# Side-chain changes in a minibinder against a Streptomyces SGNH hydrolase-type protein

The target is an SGNH hydrolase-type esterase domain-containing protein from Streptomyces.

Target sequence: MFLFQGVNDIKAEPGATADQLIAGYRRLADRVHAAGKCVAVATIAPYKGWPEWDPAGEAVRREVNTFLRTSGEFDAVTDFDRVLRSPDDPERILPAFDGGDHLHPNDKGMQAMADAVDLESLDCGSP

Starting binder sequence: MSRMDRAFAEFLRRERELVKEIGKTSFAKLDAILDALLEVEKQLNPAERRELEHRAAMYFLKQ

A model of the two together, with the target as the first chain:
């Protein structure tokens, strides 16, 4: 099962803490594994320039992404943050992938995300 | 309509009902996706389960 989260819980008022998000990921991963399935997670793409962005939400996004990349609790990690971010401004989506609001990818950005998922194994073993 | 098209349509129907009942938090939606997958997959073989899960991932990615 693929676990993909948007930024909605981060950009909410009050926004979710990193600990709350991490606990949610762990609980869902435990459910998926208990069902005998592989779990793949996606890192959270940058969204600076969106009206509700603030430094506290960015800190939460980075802490959660560090957890997702390094915890070892997931069978695969799809790094949407790296795929979509601007290399020279990593708090922002790459302009070529931006749909115009700094949050929603355009068709090229969506294709880059889809390609990244297709390259990652969602399978706990070979078919 | 193919077998997989029917399975995916039933998955979406179940996911939407569960989201109405469980609430609208982002983790509640992922719980609903898992619950709907597990129910539909009772009737599917392992290869069909992987296909359904891939279709679900691509669908919600594009939402």
């Amino acid at each position: 099962m693929f676990l993909f989260q948007g930024v909605n819980d981060i950009k909410a008022e009050p926004g979710a803490t990193a600990d709350q998000l991490i606990a949610g990921y762990r609980r869902l991963a435990d459910r998926v594994h208990a069902a005998g399935k592989c779990v793949a997670v996606a890192t959270i793409a940058p969204y600076k320039g969106w009206p509700e962005w603030d430094p506290a939400g960015e800190a939460v996004r980075r802490e959660v992404n560090t957890f997702l990349r390094t915890s070892g609790e997931f069978d695969a990690v799809t790094d949407f943050d790296r795929v979509l971010r601007s290399p020279d401004d990593p708090e922002r989506i790459l302009p070529a992938f931006d749909g115009g609001d700094h949050l929603h990818p355009n068709d090229k950005g969506m294709q880059a995300m889809a390609d990244a998922v297709d390259l990652e194994s969602l399978d706990c073993g070979s078919p | 309509m193919s077998r997989m098209d029917r399975a995916f349509a039933e998955f979406l129907r179940r996911e939407r009902e569960l989201v109405k009942e469980i609430g609208k938090t982002s983790f509640a939606k992922l719980d609903a996706i898992l619950d709907a997958l597990l129910e539909v997959e009772k009737q599917l073989n392992p290869a069909e389960r992987r296909e359904l899960e891939h279709r679900a991932a691509m669908y919600f990615l594009k939402q």

Nothing here was measured: all structures and effects on binding are a model's predictions.

## Polar contacts and the middle of helix 2

Trial 1 makes p.His54Arg in the binder's helix 3, where the histidine hydrogen-bonds to the target's Asp118. From what the model says, the change likely has little effect on binding, so the starting design remains the parent. The arginine only grazes target Leu122, while binder Arg50 gains a salt bridge to target Asp123. One polar contact may simply make up for the other.

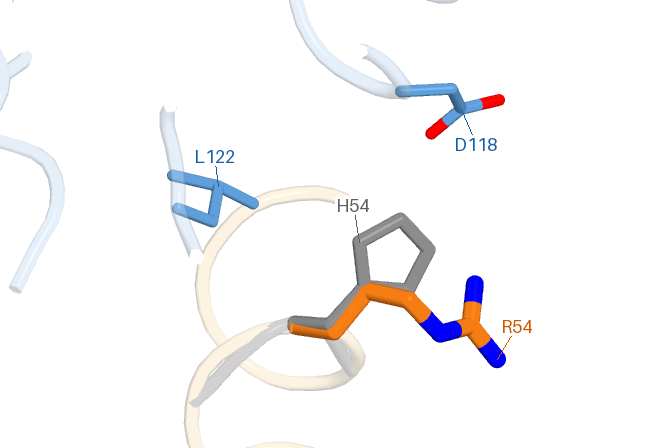
Close-up of p.His54Arg with target Asp118 and Leu122, showing the old side chain in gray, the new one in orange and target residues in blue. These views use one predicted model apiece and draw its polar contacts as dashes; the text counts only contacts that most of the models share.

Trial 2 makes p.Leu34Asp/p.Glu41Tyr in helix 2. Leu34 rests against target Met1, Arg31 and Val32, and Glu41 forms a salt bridge with target Lys37. In terms of predicted binding, the pair is a large step backward from the parent and is dropped. The model cannot place the variant reliably. Putting a charge on a largely nonpolar patch and removing a salt bridge could both be costly, but their effects are not separated.

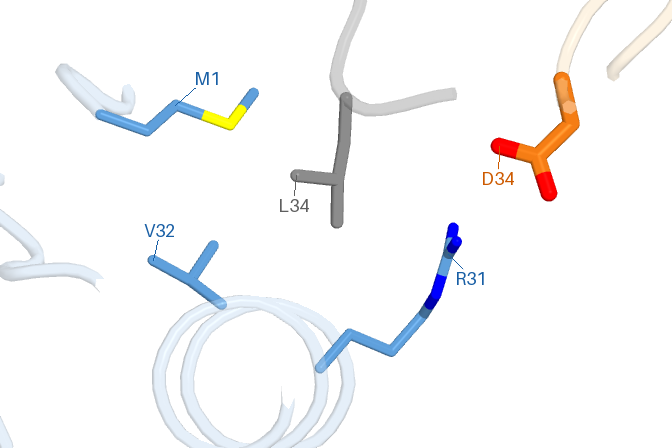
Close-up of p.Leu34Asp with target Met1, Arg31 and Val32, the variant laid onto the parent's pose.

Trial 3 makes p.Glu53Val in helix 3. The glutamate hydrogen-bonds to the backbone of target Met1 and lies against target Lys37, forming a salt bridge. For this variant, predicted affinity falls sharply, and the parent stands. No dependable pose emerges. Valine can make neither polar contact and is a poor helix former, but without a pose the cause remains uncertain.

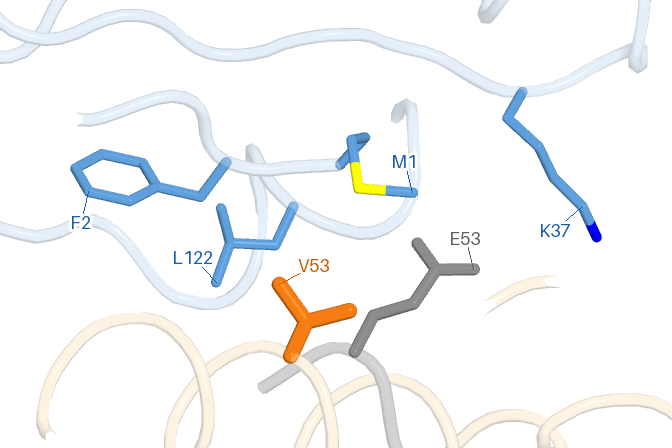
Close-up of p.Glu53Val with target Met1, Phe2, Lys37 and Leu122.

Trial 4 makes p.Asp35Gln, replacing a helix 2 residue that forms a salt bridge with target Arg31. The change is worth a look because it hardly moves predicted binding; it is not kept. The glutamine only brushes Arg31, and nearby packing shifts. This salt bridge appears dispensable, perhaps because binder Asp31 also pairs with that arginine.

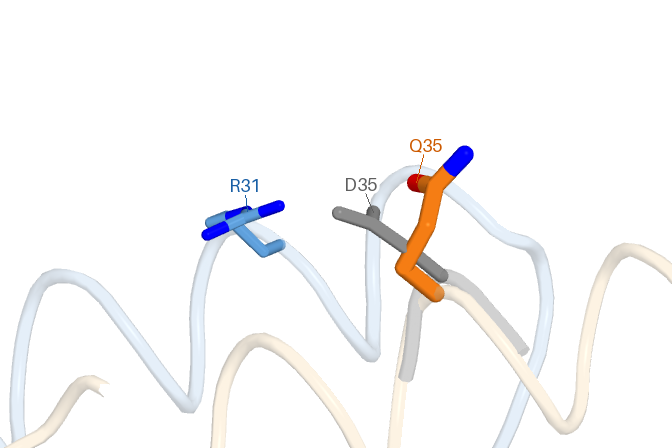
Close-up of p.Asp35Gln with target Arg31.

## Binder position 27 and the target's helical face

Trial 5 makes p.Phe27Tyr in helix 2. The phenylalanine lies on a mostly nonpolar patch formed by target Gln5, Leu21, Gly24, Tyr25 and Leu28. From what the model says, binding likely stays about the same, and the parent is retained. However, the binder adopts a different pose, with the tyrosine against target Arg27. The result therefore does not show that the original patch accepts a hydroxyl group.

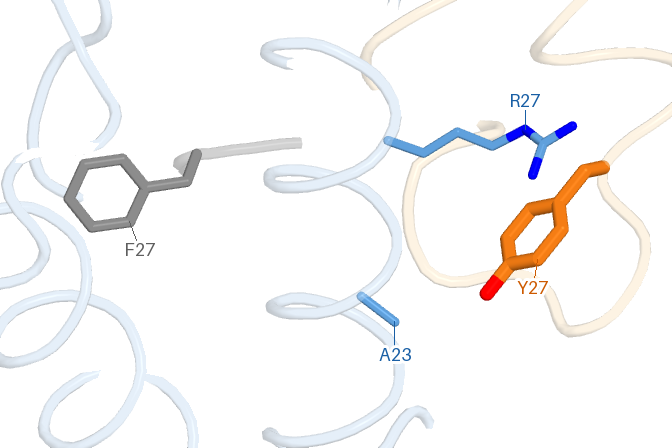
Close-up of p.Phe27Tyr with target Ala23 and Arg27, the old binder laid onto the new pose.

Trial 6 makes p.Phe27Ser/p.Leu61His. It replaces the same ring along with a helix 3 leucine that nestles among target Phe4, Phe80, Met113 and Ala114. In terms of predicted binding, the pair is neither a gain nor a loss, and it is not adopted. The pose again differs: Ser27 has no consistent partner, and His61 lightly contacts target Asp107 and Met110. The contacts do not explain how the variant keeps pace with the parent.

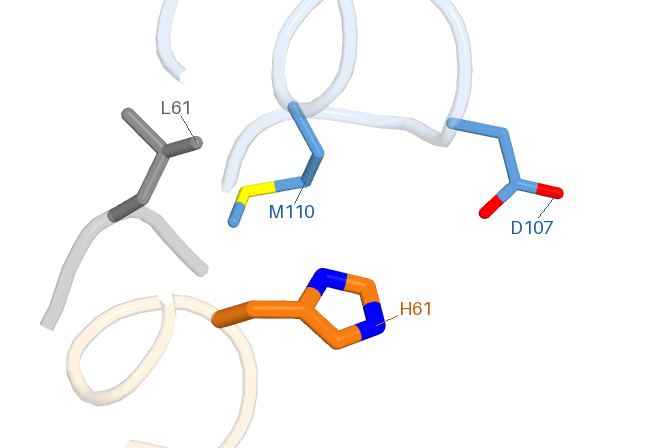
Close-up of p.Leu61His with target Asp107 and Met110, the old binder laid onto the new pose.

Trial 7 makes p.Phe27Leu/p.Leu34Trp, altering the residue on the patch around target Tyr25 and the one against target Met1, Arg31 and Val32. For this variant, predicted affinity falls, and both changes are discarded. Leu27 retains only target Gly24. Trp34 keeps the leucine's partners and adds target Lys37, but binder Ile33 and Leu37 lose target Met1, and binder Leu38 loses target Ala35. Despite new contacts from binder Thr25 and Ser26, an underfilled site at 27, crowding at 34, or both may loosen the fit.

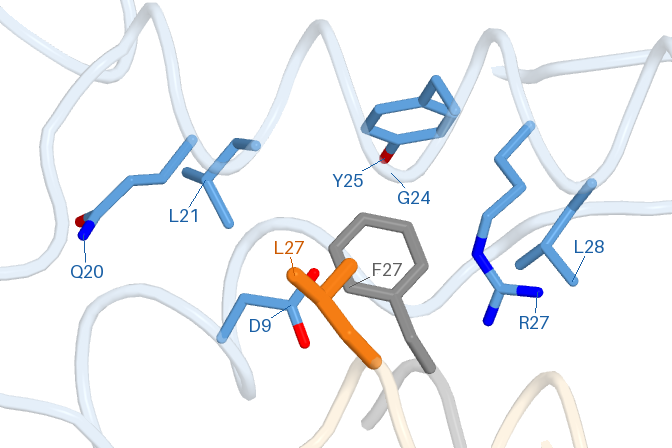
Close-up of p.Phe27Leu with target Asp9, Gln20, Leu21, Gly24, Tyr25, Arg27 and Leu28.

## The flanks of helices 2 and 3

Trial 8 makes p.Leu37Gln/p.Lys62Tyr. Leu37 in helix 2 touches target Met1, and Lys62 at the end of helix 3 touches target Met110. The pair is worth a look because it improves predicted binding, and it becomes the new parent. Tyr62 covers target Met110 and Ala114, whereas Gln37 only skims target Lys37. Elsewhere, binder Leu30 and Glu53 settle against target Met1, and Phe27 loses some of its reach. An aromatic ring plausibly suits the nonpolar surface at Met110 better than lysine does, although neither change is tested alone.

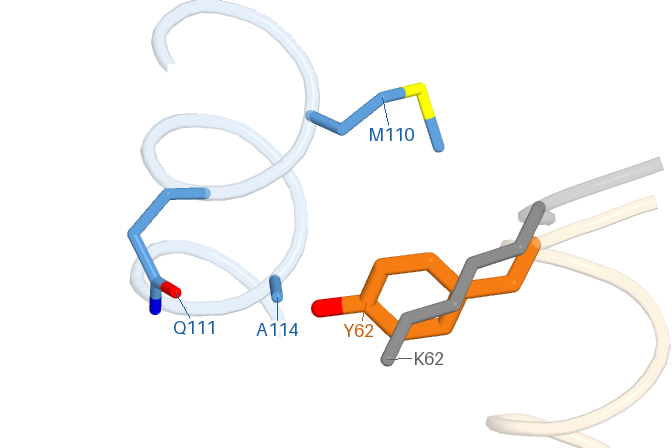
Close-up of p.Lys62Tyr with target Met110, Gln111 and Ala114.

Trial 9 makes p.Ser26Thr/p.Glu41Ile, at opposite ends of helix 2. Ser26 touches target Gln5 and hydrogen-bonds to target Asp9, while Glu41 pairs with target Lys37. From what the model says, the pair likely diminishes binding, so it is set aside. Thr26 stays against Gln5 without the hydrogen bond, and Ile41 finds no lasting contact. Either lost polar interaction could contribute, since isoleucine in particular offers nothing to a lysine's charge.

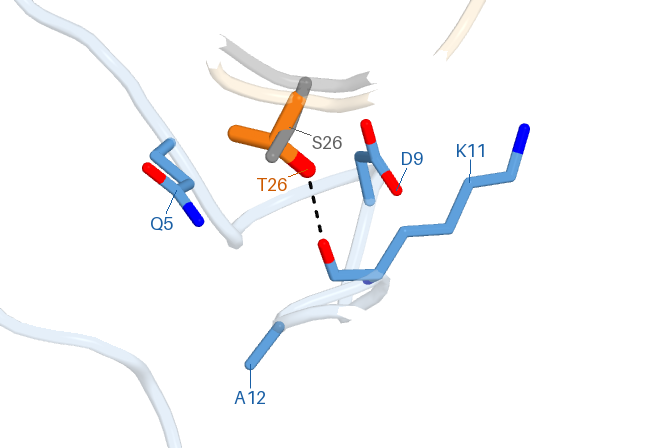
Close-up of p.Ser26Thr with target Gln5, Asp9, Lys11 and Ala12.

Trial 10 makes p.Asp31Tyr/p.Glu53His. Asp31 in helix 2 forms salt bridges with target Arg27 and Arg31. Glu53 pairs with target Lys37, hydrogen-bonds to the backbone of target Met1, and lies against Met1 and Leu122. In terms of predicted binding, the variant is a major step backward and is rejected. The model finds no trustworthy arrangement for the complex. Removing acids that face basic target residues is a plausible cause, though the loss cannot be apportioned between them.

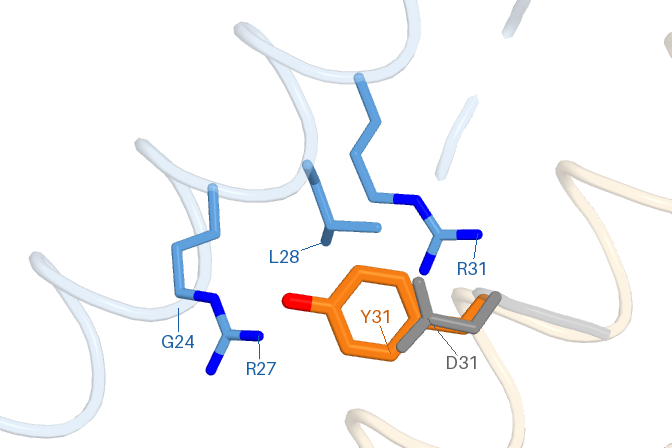
Close-up of p.Asp31Tyr with target Gly24, Arg27, Leu28 and Arg31.

## Beside the target's N-terminal strand

Trial 11 makes p.Glu15Trp/p.Leu30Gln. Glu15 in helix 1 has no regular contact with the target, while Leu30 in helix 2 sits against target Met1, Leu3, Gln5 and Leu28. For this variant, predicted affinity rises, and both changes pass into the parent. Gln30 keeps most of the leucine's partners and adds a hydrogen bond to Gln5, while Trp15 stays clear of the target. The site may favor a side chain that can both pack and hydrogen-bond, but an indirect contribution from the tryptophan is not excluded.

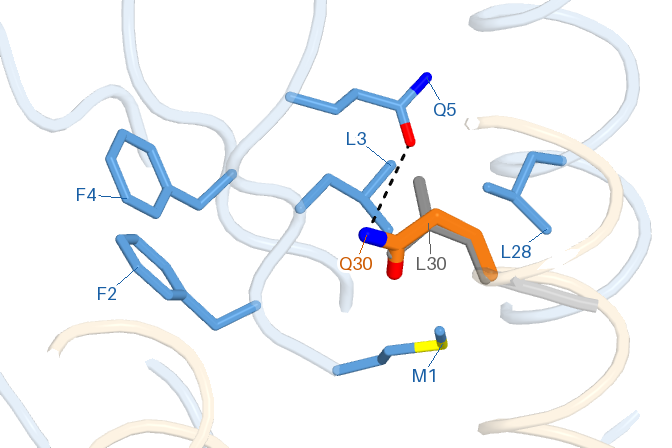
Close-up of p.Leu30Gln with target Met1, Phe2, Leu3, Phe4, Gln5 and Leu28.

Trial 12 makes p.Ile33Glu, one helical turn along, where the isoleucine touches target Met1. The change is worth a look because it improves predicted binding, and it is carried forward. Glu33 still lies against Met1. Binder Gln30 now reaches target Leu3 and hydrogen-bonds to the backbone of target Phe4, while binder Glu53 loses target Leu122. Glutamate gains no salt bridge, so the benefit may be indirect, with the more flexible side chain letting Gln30 settle against the strand.

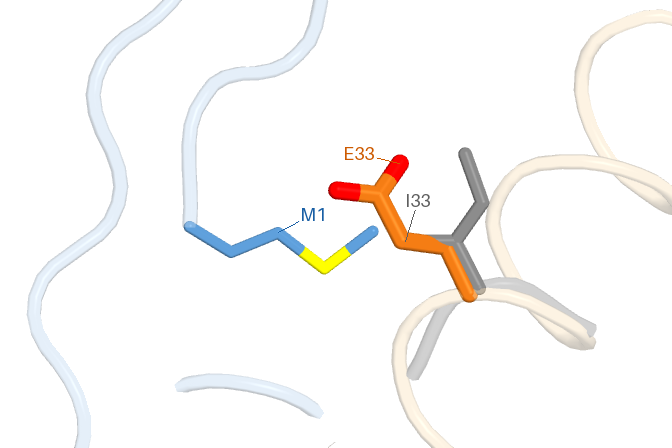
Close-up of p.Ile33Glu with target Met1.

## Along the binding face of helix 2

Trial 13 makes p.Phe27Leu on its own. In this parent, the ring contacts target Gln5, Leu21, Gly24 and Tyr25. From what the model says, the change likely diminishes binding, and phenylalanine stays. Leucine keeps Gly24 and Tyr25 but loses Gln5 and Leu21, and binder Ala57 parts from target Phe2. New hydrogen bonds from the Leu27 backbone and from Ser26 to target Asp9 do not compensate. In this pose, the patch seems to need the breadth of a ring.

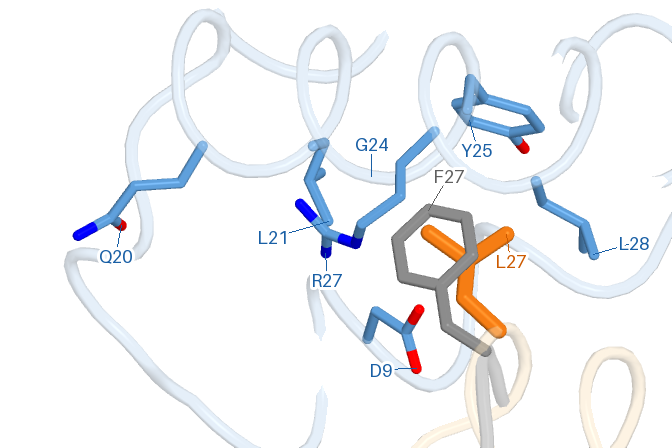
Close-up of p.Phe27Leu with target Asp9, Gln20, Leu21, Gly24, Tyr25, Arg27 and Leu28.

Trial 14 makes p.Phe27Thr/p.Gln37Trp, replacing that ring and a glutamine that only skims target Lys37. In terms of predicted binding, the pair falls far behind the parent and is discarded. Thr27 makes only faint contacts, while Trp37 lies against target Met1 and Lys37. Binder Gln30 loses its hydrogen bond to target Phe4, and binder Glu53 loses its salt bridge and approaches the like charge of target Asp123. The vacated patch and the added bulk may both contribute.

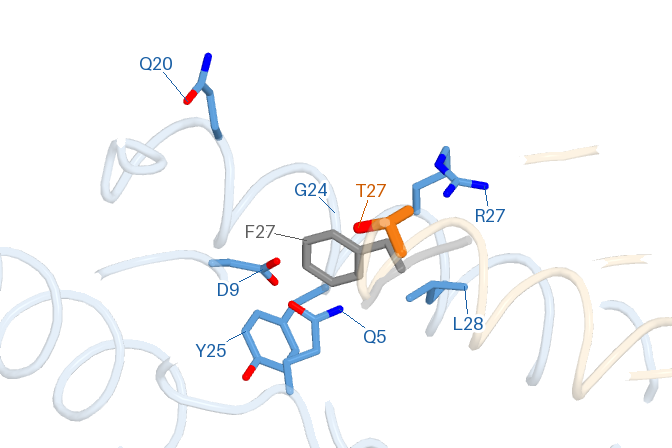
Close-up of p.Phe27Thr with target Gln5, Asp9, Gln20, Gly24, Tyr25, Arg27 and Leu28.

Trial 15 makes p.Gln30His. The glutamine touches target Met1, Leu3 and Leu28 and hydrogen-bonds to the backbone of target Phe4. For this variant, predicted affinity stays about level, and the parent is unchanged. Histidine reproduces these contacts and also leans on Phe4. This supports the idea that the site suits a medium-sized side chain able to bond to the strand.

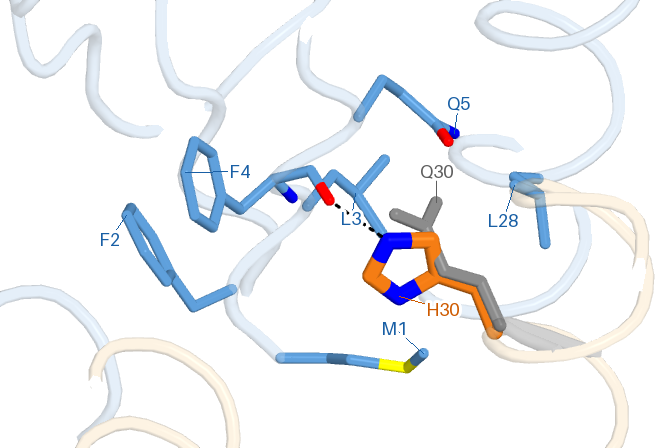
Close-up of p.Gln30His with target Met1, Phe2, Leu3, Phe4, Gln5 and Leu28.

Trial 16 makes p.Ser26Asn/p.Leu34Trp. Ser26 touches target Gln5, and Leu34 sits against target Met1, Arg31, Val32 and Lys37. The pair is worth a look because it impairs predicted binding; neither change is kept. Asn26 adds contact with target Asp9, and Trp34 has the same partners as leucine. However, binder Leu38 again loses target Ala35, binder Gln30 loses target Leu3, and the Glu53 salt bridge breaks. As in trial 7, tryptophan may hold its neighbors away from the target, although it is never tested alone.

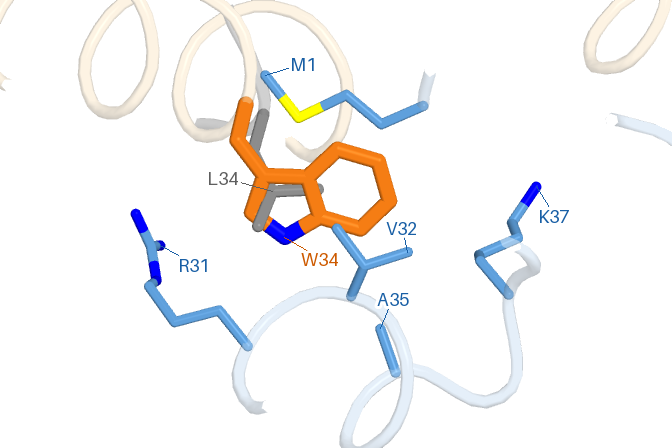
Close-up of p.Leu34Trp with target Met1, Arg31, Val32, Ala35 and Lys37.

Trial 17 makes p.Asp31Ala, replacing the aspartate that pairs with target Arg27 and Arg31. From what the model says, the change likely diminishes binding greatly, and it is rejected. Alanine makes only glancing contact with target Leu28 and Arg31. Because this is a single change, it points to the acid between the arginines as a main anchor, consistent with trial 10.

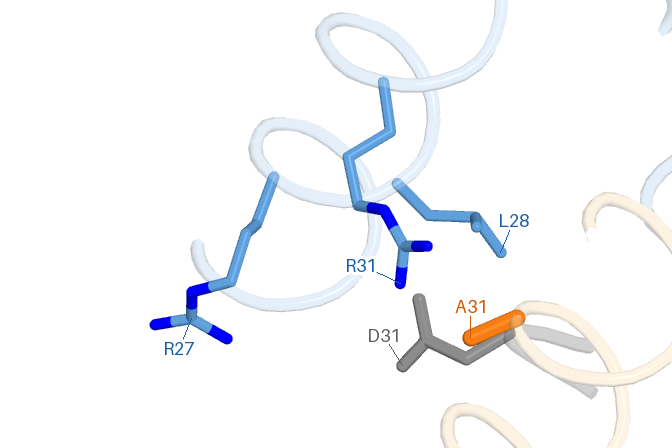
Close-up of p.Asp31Ala with target Arg27, Leu28 and Arg31.

Trial 18 makes p.Ser26Thr/p.Glu53Pro. Ser26 touches target Gln5, while Glu53 in helix 3 bonds to the backbone of target Met1 and pairs with target Lys37. In terms of predicted binding, the pair is neither a gain nor a loss, and the parent is retained. Thr26 adds a hydrogen bond to target Asp9, but Pro53 merely grazes target Leu122, and binder Gln30 and Leu34 lose contacts. The Glu53 interactions thus appear dispensable in this setting. The contacts do not explain why helix-breaking proline is tolerated here when valine fares so poorly in the starting design.

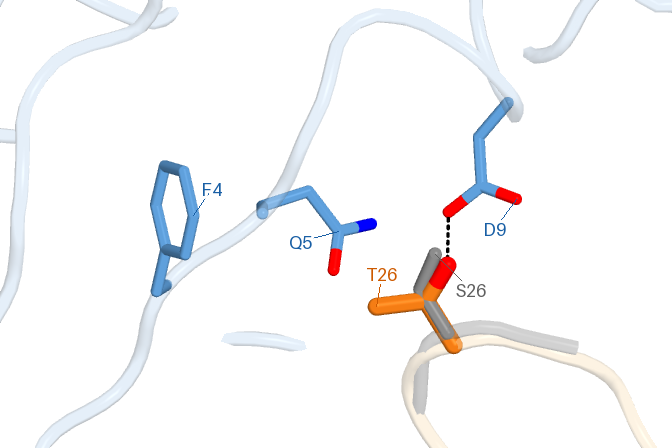
Close-up of p.Ser26Thr with target Phe4, Gln5 and Asp9.

## The complete interface

The best design is the one from trial 12, carrying p.Glu15Trp/p.Leu30Gln/p.Ile33Glu/p.Leu37Gln/p.Lys62Tyr. It is predicted to bind far better than the starting design, and its interface is modelled with confidence.

Final binder sequence: MSRMDRAFAEFLRRWRELVKEIGKTSFAKQDAELDAQLEVEKQLNPAERRELEHRAAMYFLYQ

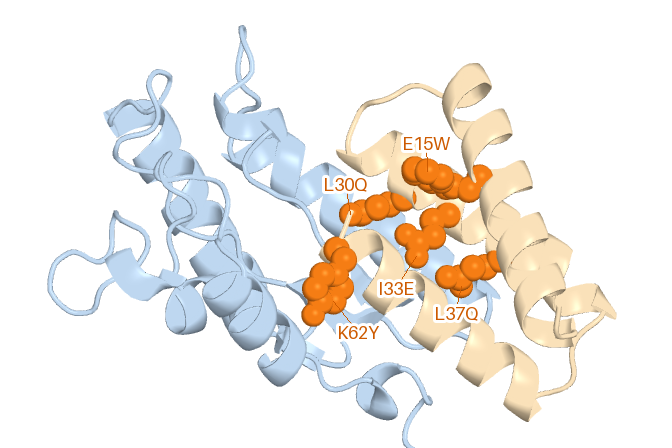
The whole final complex, with the target in pale blue, the binder in pale orange and side chains that differ from the start as orange spheres.

## What the target wants from a binder

The predictions favor an interface carried chiefly by binder helix 2. They call for an acid at position 31 between target Arg27 and Arg31, phenylalanine at 27 over target Leu21, Gly24 and Tyr25, and a leucine-sized nonpolar residue at 34 against target Met1 and Val32. Beside the target's N-terminal strand, they favor glutamine or histidine at 30 to bond with the Phe4 backbone, and glutamate over isoleucine at 33.

On helix 3, the best design places Leu61 among target Phe4, Phe80, Met113 and Ala114, and Tyr62 on target Met110, although the tyrosine's benefit is seen only together with Gln37. Glutamates at binder positions 41 and 53, facing target Lys37, are the safer choices, though the evidence is indirect for 41 and mixed for 53. Binder positions 35 and 54 appear more permissive.

The predictions argue against removing the acid at 31, shrinking the ring at 27 if this pose is to be kept, and placing valine at 53. Less certainly, since these changes come only in pairs, they also disfavor aspartate or tryptophan at 34 and tryptophan at 37.